Shaping a nanobody against a DUF5376 family protein

The starting design is a nanobody of 115 residues whose three binding loops, CDR1, CDR2 and CDR3, all rest against a DUF5376 family protein from Pseudomonadota. All structures and binding effects described here are computed, not measured.

Target sequence: MEIKFTTRFVEVWHKRIHDIEFEYNTEPINALYCYLRELSYNLEFAKEILSQLDSNKLFDIDFSSSYWGVDITDDKFKIYSLMDENDTENQTTLTKHEFRTVIFEWIAFLKNPPNEGYEKLVSMN

Starting nanobody: QVQLVESGGGLVQAGGSLRLSCAASGFRLVYYDTAWYRQAPGKEREWVAAIQGFKSTTKYADSVKGRFTISRDNAKNTVYLQMNSLKPEDTAVYYCYVEGRRSYWGQGTQVTVSA

The predicted pose of the binder on its target:
């Protein structure tokens, strides 16, 4: 799966923000989109998640955000809506490697200003 | 299917109050930025107020600041516009607008403020 990190001008705020596109996607990858968008408002939480993923111990924190749950079973990370837990269109399951890759790359992307033309393609292989 | 349905418009005397509602279906408002726009006859549509997804940060046009309040009820999946101290200049069709990966507009609700 490939994801494009990009930027978008938001008319209601008259400012450019970091954004995510799934260019060839059939629906739905809404859960991952919204989870990453929510993490952009709490970069310190995102960094703590990455720190836990890189540790050799059991995770000390819940990776769930305010609106998105993260269930971890073996090597599988399921992202699902806490508002609508039975909505399969709002669920994404990643391997640990895929989840770590996207979190690492999103943190790195968020560290630079969201200038027009700022993009990065991310492969979760 | 995505829908935005505005309600709560009507006729009110100057100085009065109205509360507009924007109920969403097919998606959750909390994930996206929501705004109210208005359009008076013969004029361009103008931005009125906005509420940010997730963080609930709000912003208002100068012409309504202190009189209007935007809010979101996540359980009801509804954004509100509380309009107080209404003036004849507030007469317009009010539109709900959601900005995310795609942009969505409601059908509008008429607000008429008589002198």
């Amino acid at each position: 799966m490939e994801i494009k990190f990009t930027t978008r001008f938001v008319e209601v705020w008259h400012k450019r923000i970091h954004d995510i596109e799934f260019e060839y996607n059939t629906e739905p990858i809404n859960a991952l989109y919204c989870y990453l968008r929510e993490l952009s408002y709490n970069l310190e939480f995102a960094k703590e998640i990455l720190s836990q993923l890189d540790s050799n111990k059991l995770f000390d924190i819940d990776f769930s955000s305010s609106y998105w749950g993260v269930d971890i079973t073996d090597d599988k990370f399921k992202i699902y809506s806490l508002m609508d837990e039975n909505d399969t269109e709002n669920q994404t399951t990643l391997t640990k490697h895929e989840f770590r890759t996207v979190i690492f790359e999103w943190i790195a992307f968020l560290k630079n200003p969201p200038n027009e033309g700022y993009e990065k393609l991310v492969s979760m292989n | 299917q995505v829908q935005l349905v505005e309600s709560g418009g009507g006729l009110v005397q100057a100085g009065g109050s109205l509360r507009l509602s924007c109920a969403a279906s097919g998606f959750r408002l909390v994930y996206y930025d929501t705004a109210w726009y208005r359009q008076a006859p013969g004029k361009e549509r103008e931005w009125v107020a906005a509420i940010q997804g997730f963080k609930s940060t709000t912003k208002y046009a100068d012409s309504v600041k202190g009189r209007f309040t935007i809010s979101r009820d996540n359980a009801k999946n509804t954004v509100y516009l509380q309009m107080n101290s209404l003036k004849p200049e507030d007469t317009a069709v009010y539109y709900c607008y959601v900005e995310g990966r795609r942009s969505y507009w409601g059908q509008g609700t008429q607000v008429t403020v008589s002198a």

Numbering runs sequentially along each chain, with no antibody scheme. The binder's CDR1 stretches from target V12 and W13 across to M83 and D84. CDR2 lies against W13 and the helix running through C34, R37, E38 and Y41, while CDR3 meets V10, E11 and V12. Every swap is in the binder and is made on the best design so far.

What does F54W+E99R do, when binder F54 lies against target C34, R37, E38, Y41 and Y67, and binder E99 hydrogen-bonds to the backbone of target E11 and V12? The design is a far poorer predicted binder, with no reliable pose. Tryptophan may be too large, and arginine cannot accept hydrogen bonds as glutamate does. Either could be responsible.

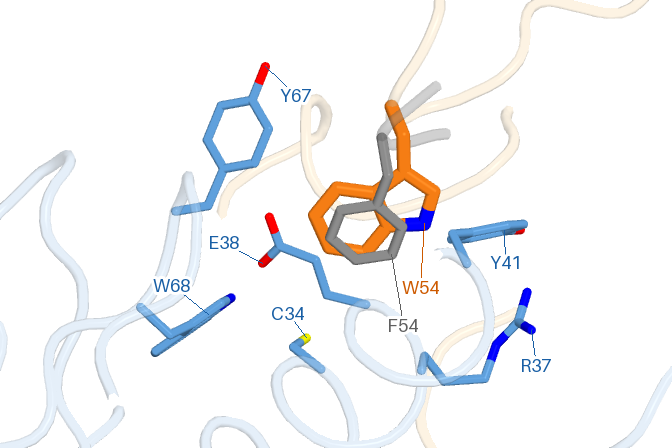
F54W near target C34, R37, Y41 and Y67, with the old side chain gray, the new one orange and target residues blue. Throughout, dashed lines are the polar contacts of just the one model drawn; a bond that most other predictions lack is treated as absent in the text.

How does Y32Q+F54N fare, replacing a tyrosine that grazes target Y33 and C34 along with that same phenylalanine? It is expected to hurt greatly, and no convincing complex forms. Small, polar asparagine probably cannot cover the ring's broad contact, though glutamine may contribute.

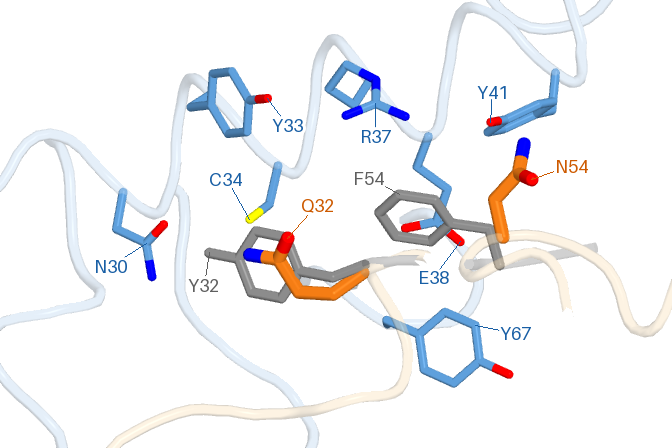
Y32Q+F54N laid onto the earlier pose, near target Y33, C34, R37 and Y41.

Binder Y31 touches target C34, Y67 and W68 and hydrogen-bonds to S81. What follows from Y31M+E99H, which also replaces the backbone-bonding glutamate? The modelled interaction gets much weaker, leaving the pose uncertain. Methionine lacks the hydroxyl and histidine the negative charge, and either loss may matter.

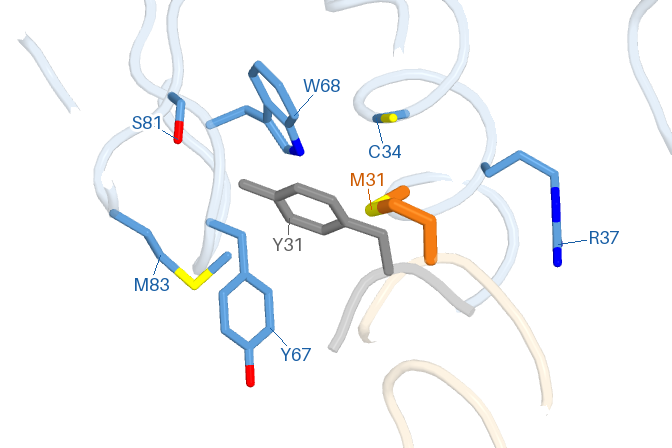
Y31M near target C34, Y67, W68 and S81.

Binder R28 touches target M83 and forms a salt bridge with D84, while binder D33 sits against target V12 and hydrogen-bonds to W13. What about R28S+D33N? It is far inferior by the score and has no dependable pose. Serine cannot make the salt bridge, and asparagine may be a weaker partner for the indole NH.

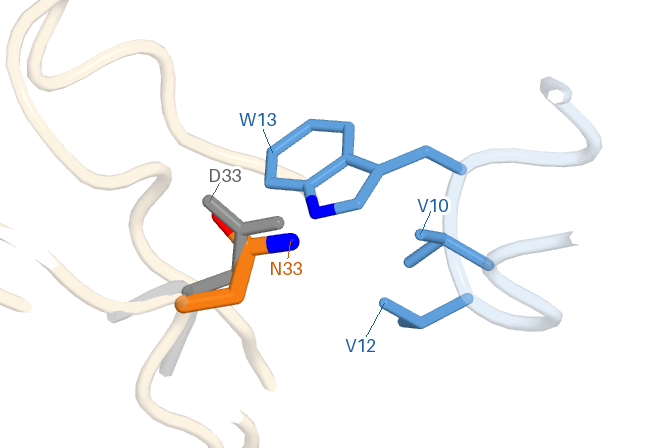
D33N near target V10, V12 and W13.

Neither T34 nor R102 of the binder touches the target consistently. Does T34I+R102N matter? It gives a better predicted binder and becomes the best design so far. The new residues only brush target V12 and E27, but binder D33 gains target V10, and binder R101 reaches target I20 and E21. Binder Q52 loses its hydrogen bond to target Y41. The benefit may be indirect, through how the loops settle.

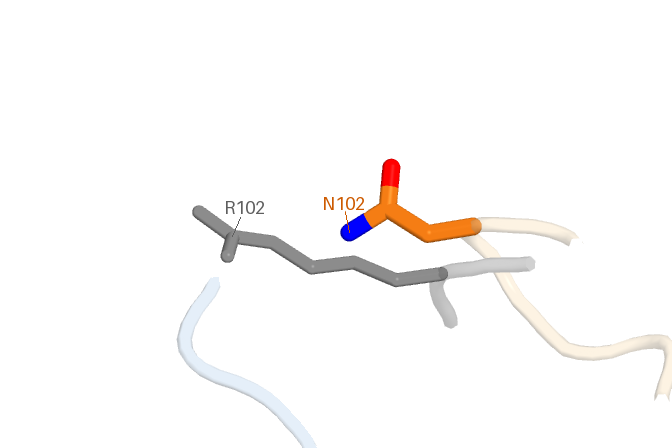
R102N, with no target residue close enough to draw.

What comes of I34F+G53A, at binder residues that just skim target V12 and Y41, respectively? The modelled interaction gets stronger, and both swaps are kept. A53 now also grazes target R37, and binder N74 gains target M83, while R101 gives up its recent contacts. The contacts explain little; a fuller core or stiffer CDR2 is possible.

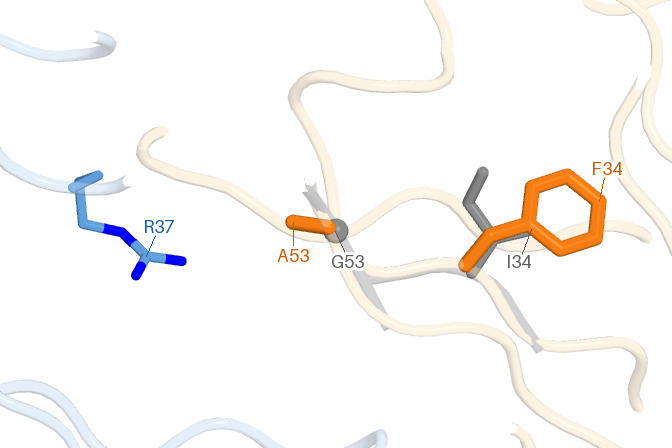
I34F+G53A, with target R37 nearby.

Binder E99 still holds the backbone of target E11 and V12, and the backbone of binder G100 bonds to target R8. How does E99L+G100A compare? It is a much poorer predicted binder that cannot be placed with confidence. Leucine's side chain makes no hydrogen bonds, and alanine may restrict a turn that needs glycine.

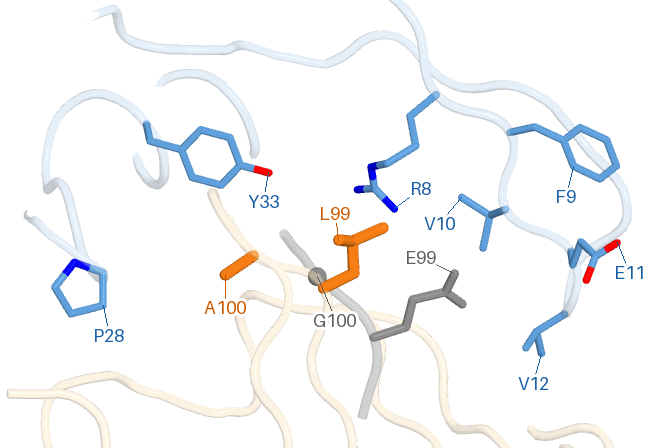
E99L+G100A near target R8, V10, E11 and V12.

What does F54Y+T58L do, adding a hydroxyl to the ring against the target helix and replacing a threonine that barely reaches target W13? It is expected to hurt. Y54 hydrogen-bonds to target W68 and the C34 backbone, but binder Y32 loses target I29, and binder W47 loses its bond to the target V12 backbone. Accommodating the hydroxyl may nudge the binder, though L58 could share the blame.

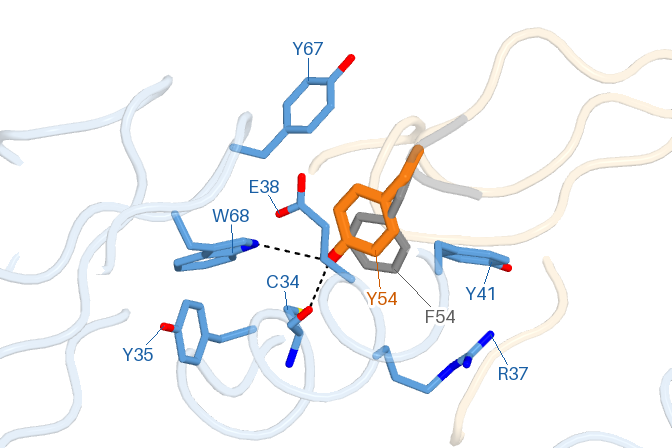
F54Y near target C34, R37, Y41 and W68.

Binder K55 rests on target Y41, and binder S56 has no lasting contact. What is the effect of K55T+S56G? The design is superior by the score and becomes the best so far. T55 still meets Y41 and G56 stays clear, so the contacts offer no explanation. Glycine may ease the CDR2 turn, or threonine may cost less to immobilize than lysine.

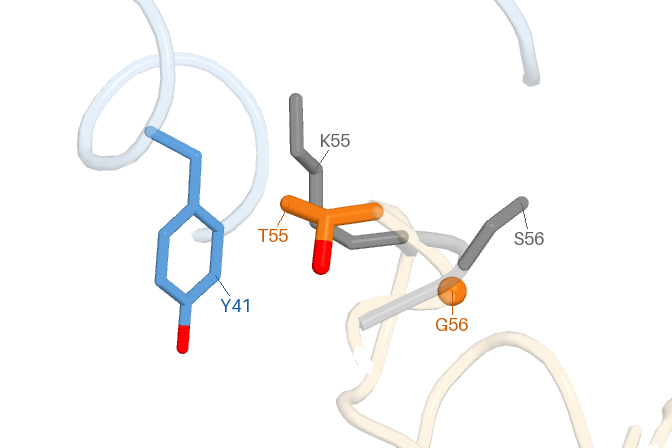
K55T+S56G beside target Y41.

With binder Y32 now against target I29 and E99 bonded to the target backbone, how does Y32H+E99K fare? The modelled interaction gets far weaker, with no trustworthy pose. Every design replacing E99 has ended this way, suggesting that its carboxylate is an anchor, although each carries another swap.

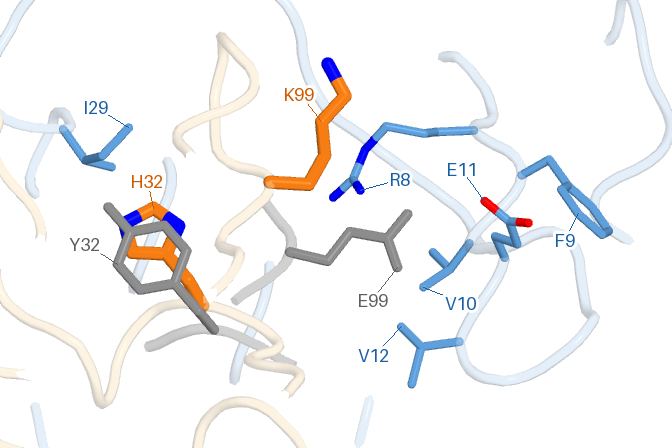
Y32H+E99K near target V10, E11, V12 and I29.

What happens with K59D+Y97I, where the lysine lies on target W13 and the tyrosine on target V12? The result is a poorer predicted binder. D59 still touches W13, I97 hardly reaches V12, and binder R28 loses its salt bridge. Isoleucine may be too short, and aspartate may suit an aromatic face less well than lysine.

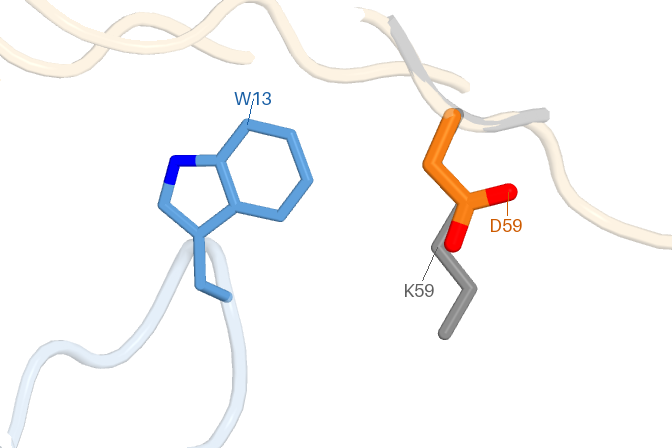
K59D beside target W13.

Binder A35 and A50 sit against target V12 and W13, respectively. What does enlarging them with A35H+A50W do? It is expected to hurt badly. W50 touches both target residues, H35 only grazes V12, and the pose shifts. Binder R28 and Y31 pick up target D87, while CDR1 loses contacts with target M83, Y67 and C34. The alanines probably leave room that the rings take away.

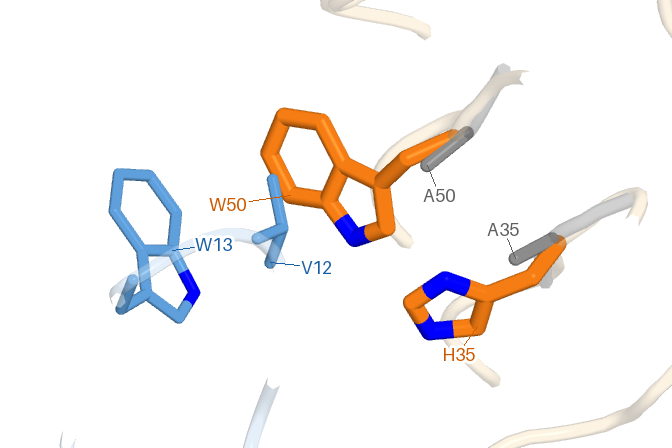
A35H+A50W near target V12 and W13, with the old binder laid onto the new pose.

How about R28Y+T55K, replacing the arginine on target M83 and D84 and restoring lysine beside target Y41? It is far inferior by the score. Y28 keeps M83 and K55 keeps Y41, but the salt bridge is gone. Since earlier best designs carried K55, the missing charge at 28 is the likelier main cause.

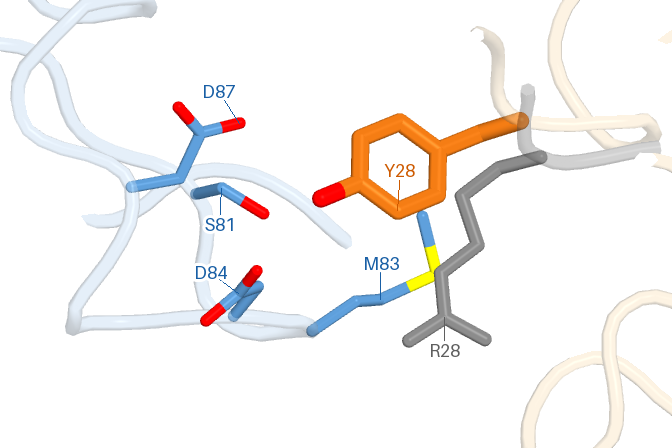
R28Y near target M83, D84 and D87.

Binder V30 touches target Y67, and binder Y32 touches target I29. What does V30R+Y32R bring? The modelled interaction gets much weaker, and no pose is credible. Two long, charged side chains may be hard to accommodate against these largely nonpolar partners.

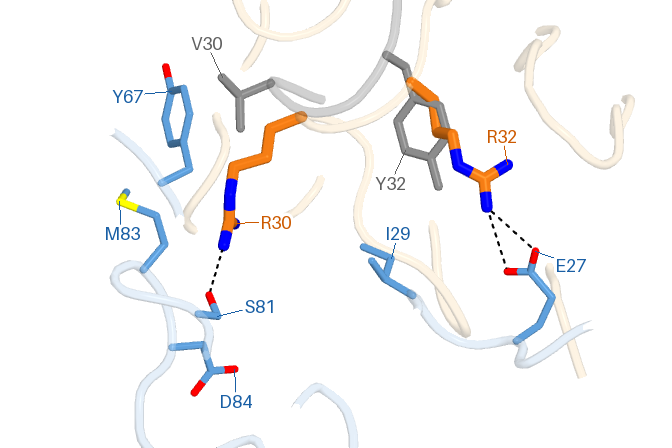
V30R+Y32R near target E27, I29 and Y67.

What about Y31S+Y32L, removing the ring that meets target C34, W68 and S81 and the one on target I29? This is a poorer predicted binder. S31 touches C34 and hydrogen-bonds to W68, and L32 keeps I29, but the S81 bond disappears and contacts around target V12 and M83 rearrange. Serine probably fills too little of tyrosine's space.

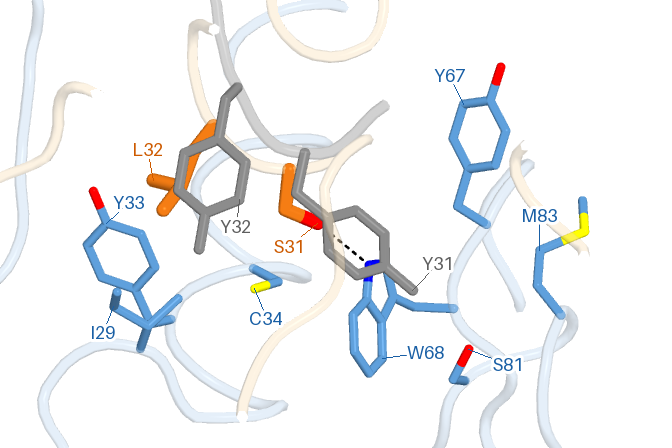
Y31S+Y32L near target I29, C34, W68 and S81.

How does A50V+F54N compare, changing the alanine against target W13 and the ring against the target helix? It is expected to hurt severely, and the binder's placement becomes unreliable. A second such result with F54N points toward a need for the ring, although valine may also crowd W13.

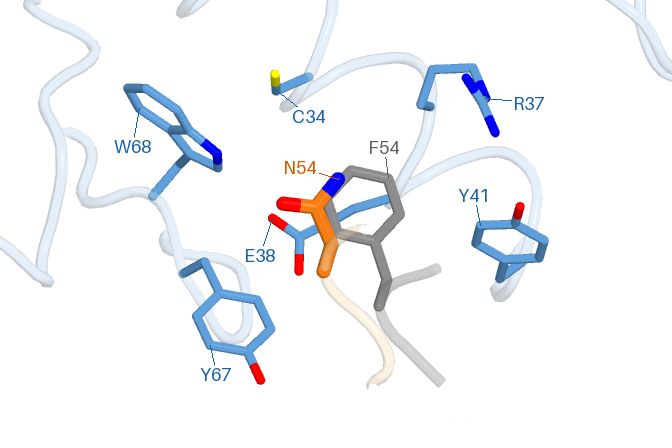
F54N near target C34, R37, E38 and Y41.

Binder Y31 bonds to target S81, and binder Q52 spans target W13 and Y41. What does Y31I+Q52L do? The design is far inferior by the score. I31 touches target I29 and C34 but neither W68 nor S81, and L52 keeps only W13. The binder's R28 salt bridge and W47 hydrogen bond also go. These aliphatic replacements seem to lack the necessary reach.

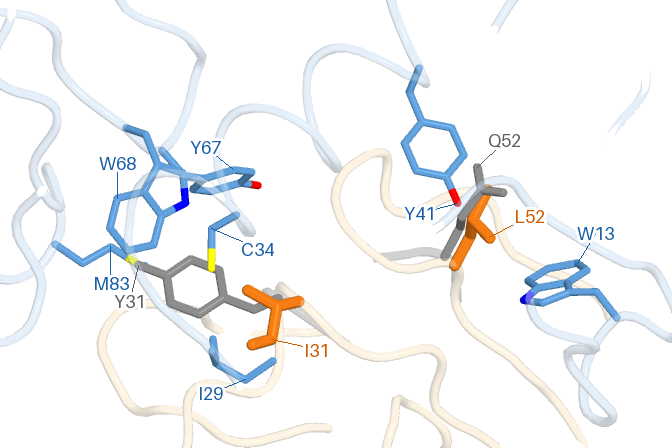
Y31I+Q52L near target W13, I29, C34 and Y41.

What follows from Y32V+Y97T, shrinking the tyrosines on target I29 and V12? The modelled interaction gets weaker. Neither replacement holds a steady contact, and binder D33, W47 and E99 all lose contacts with target V12. As with Y97I, a shorter side chain may leave V12 poorly enclosed.

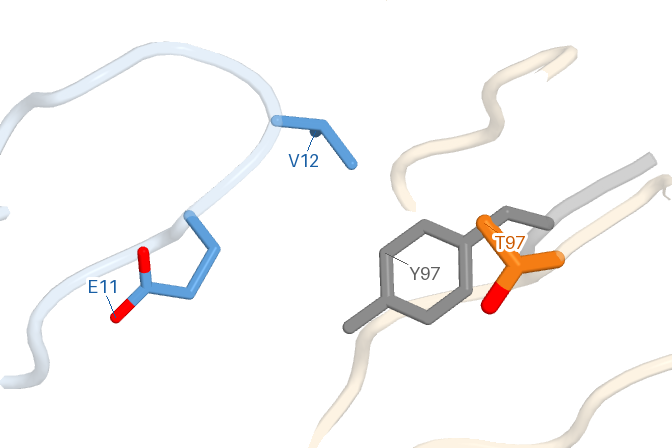
Y97T near target E11 and V12.

How does Y32R+T57I fare, replacing the tyrosine on target I29 and a threonine that brushes target W13? It is expected to hurt. R32 keeps I29 and adds a salt bridge to target E27, while I57 still only brushes W13. However, binder F54 loses target Y67 and binder G100 loses target R8, perhaps outweighing the new bridge. The surviving pose suggests that V30R contributed to the larger drop with V30R+Y32R.

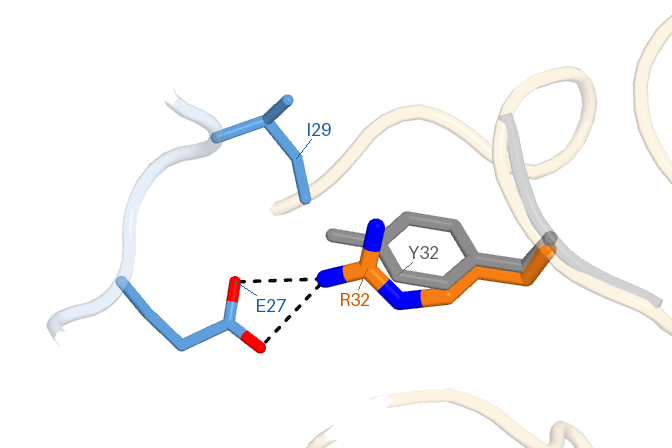
Y32R near target E27 and I29.

The best design overall carries T34F+G53A+K55T+S56G+R102N. It is a far better predicted binder than the start, and its interface is modelled with confidence.

Final nanobody: QVQLVESGGGLVQAGGSLRLSCAASGFRLVYYDFAWYRQAPGKEREWVAAIQAFTGTTKYADSVKGRFTISRDNAKNTVYLQMNSLKPEDTAVYYCYVEGRNSYWGQGTQVTVSA

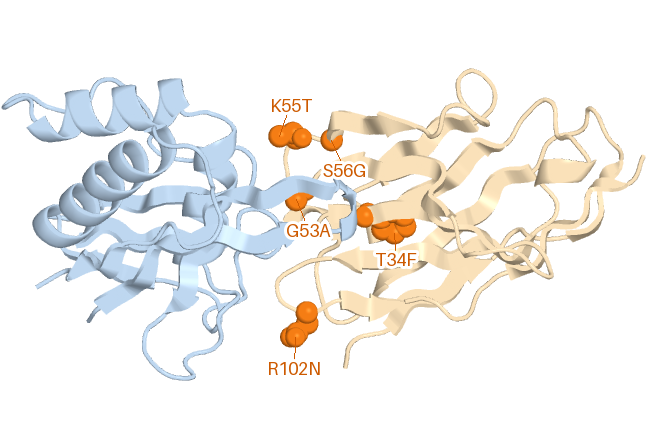
The final complex, with the target pale blue, the binder pale orange and side chains that differ from the start as orange spheres.

The predictions favor a binder that encloses target V12 and W13, with small residues at binder positions 35 and 50, aromatic Y97, lysine at 59, and hydrogen bonds from D33, W47 and E99. They favor phenylalanine at 54 against the target helix, glutamine at 52 between target W13 and Y41, tyrosine at 31 reaching target S81, and arginine at 28 paired with target D84. Binder V30 and Y32 supply nonpolar contact with target Y67 and I29.

The predicted gains come from peripheral or supporting positions, ending with F34, A53, T55, G56 and N102. Because swaps come in pairs, individual roles remain inferences. The predictions argue against removing the charge at 28 or 99, shrinking the contacting rings, crowding V12 and W13, or accepting a new polar bond at the expense of established contacts.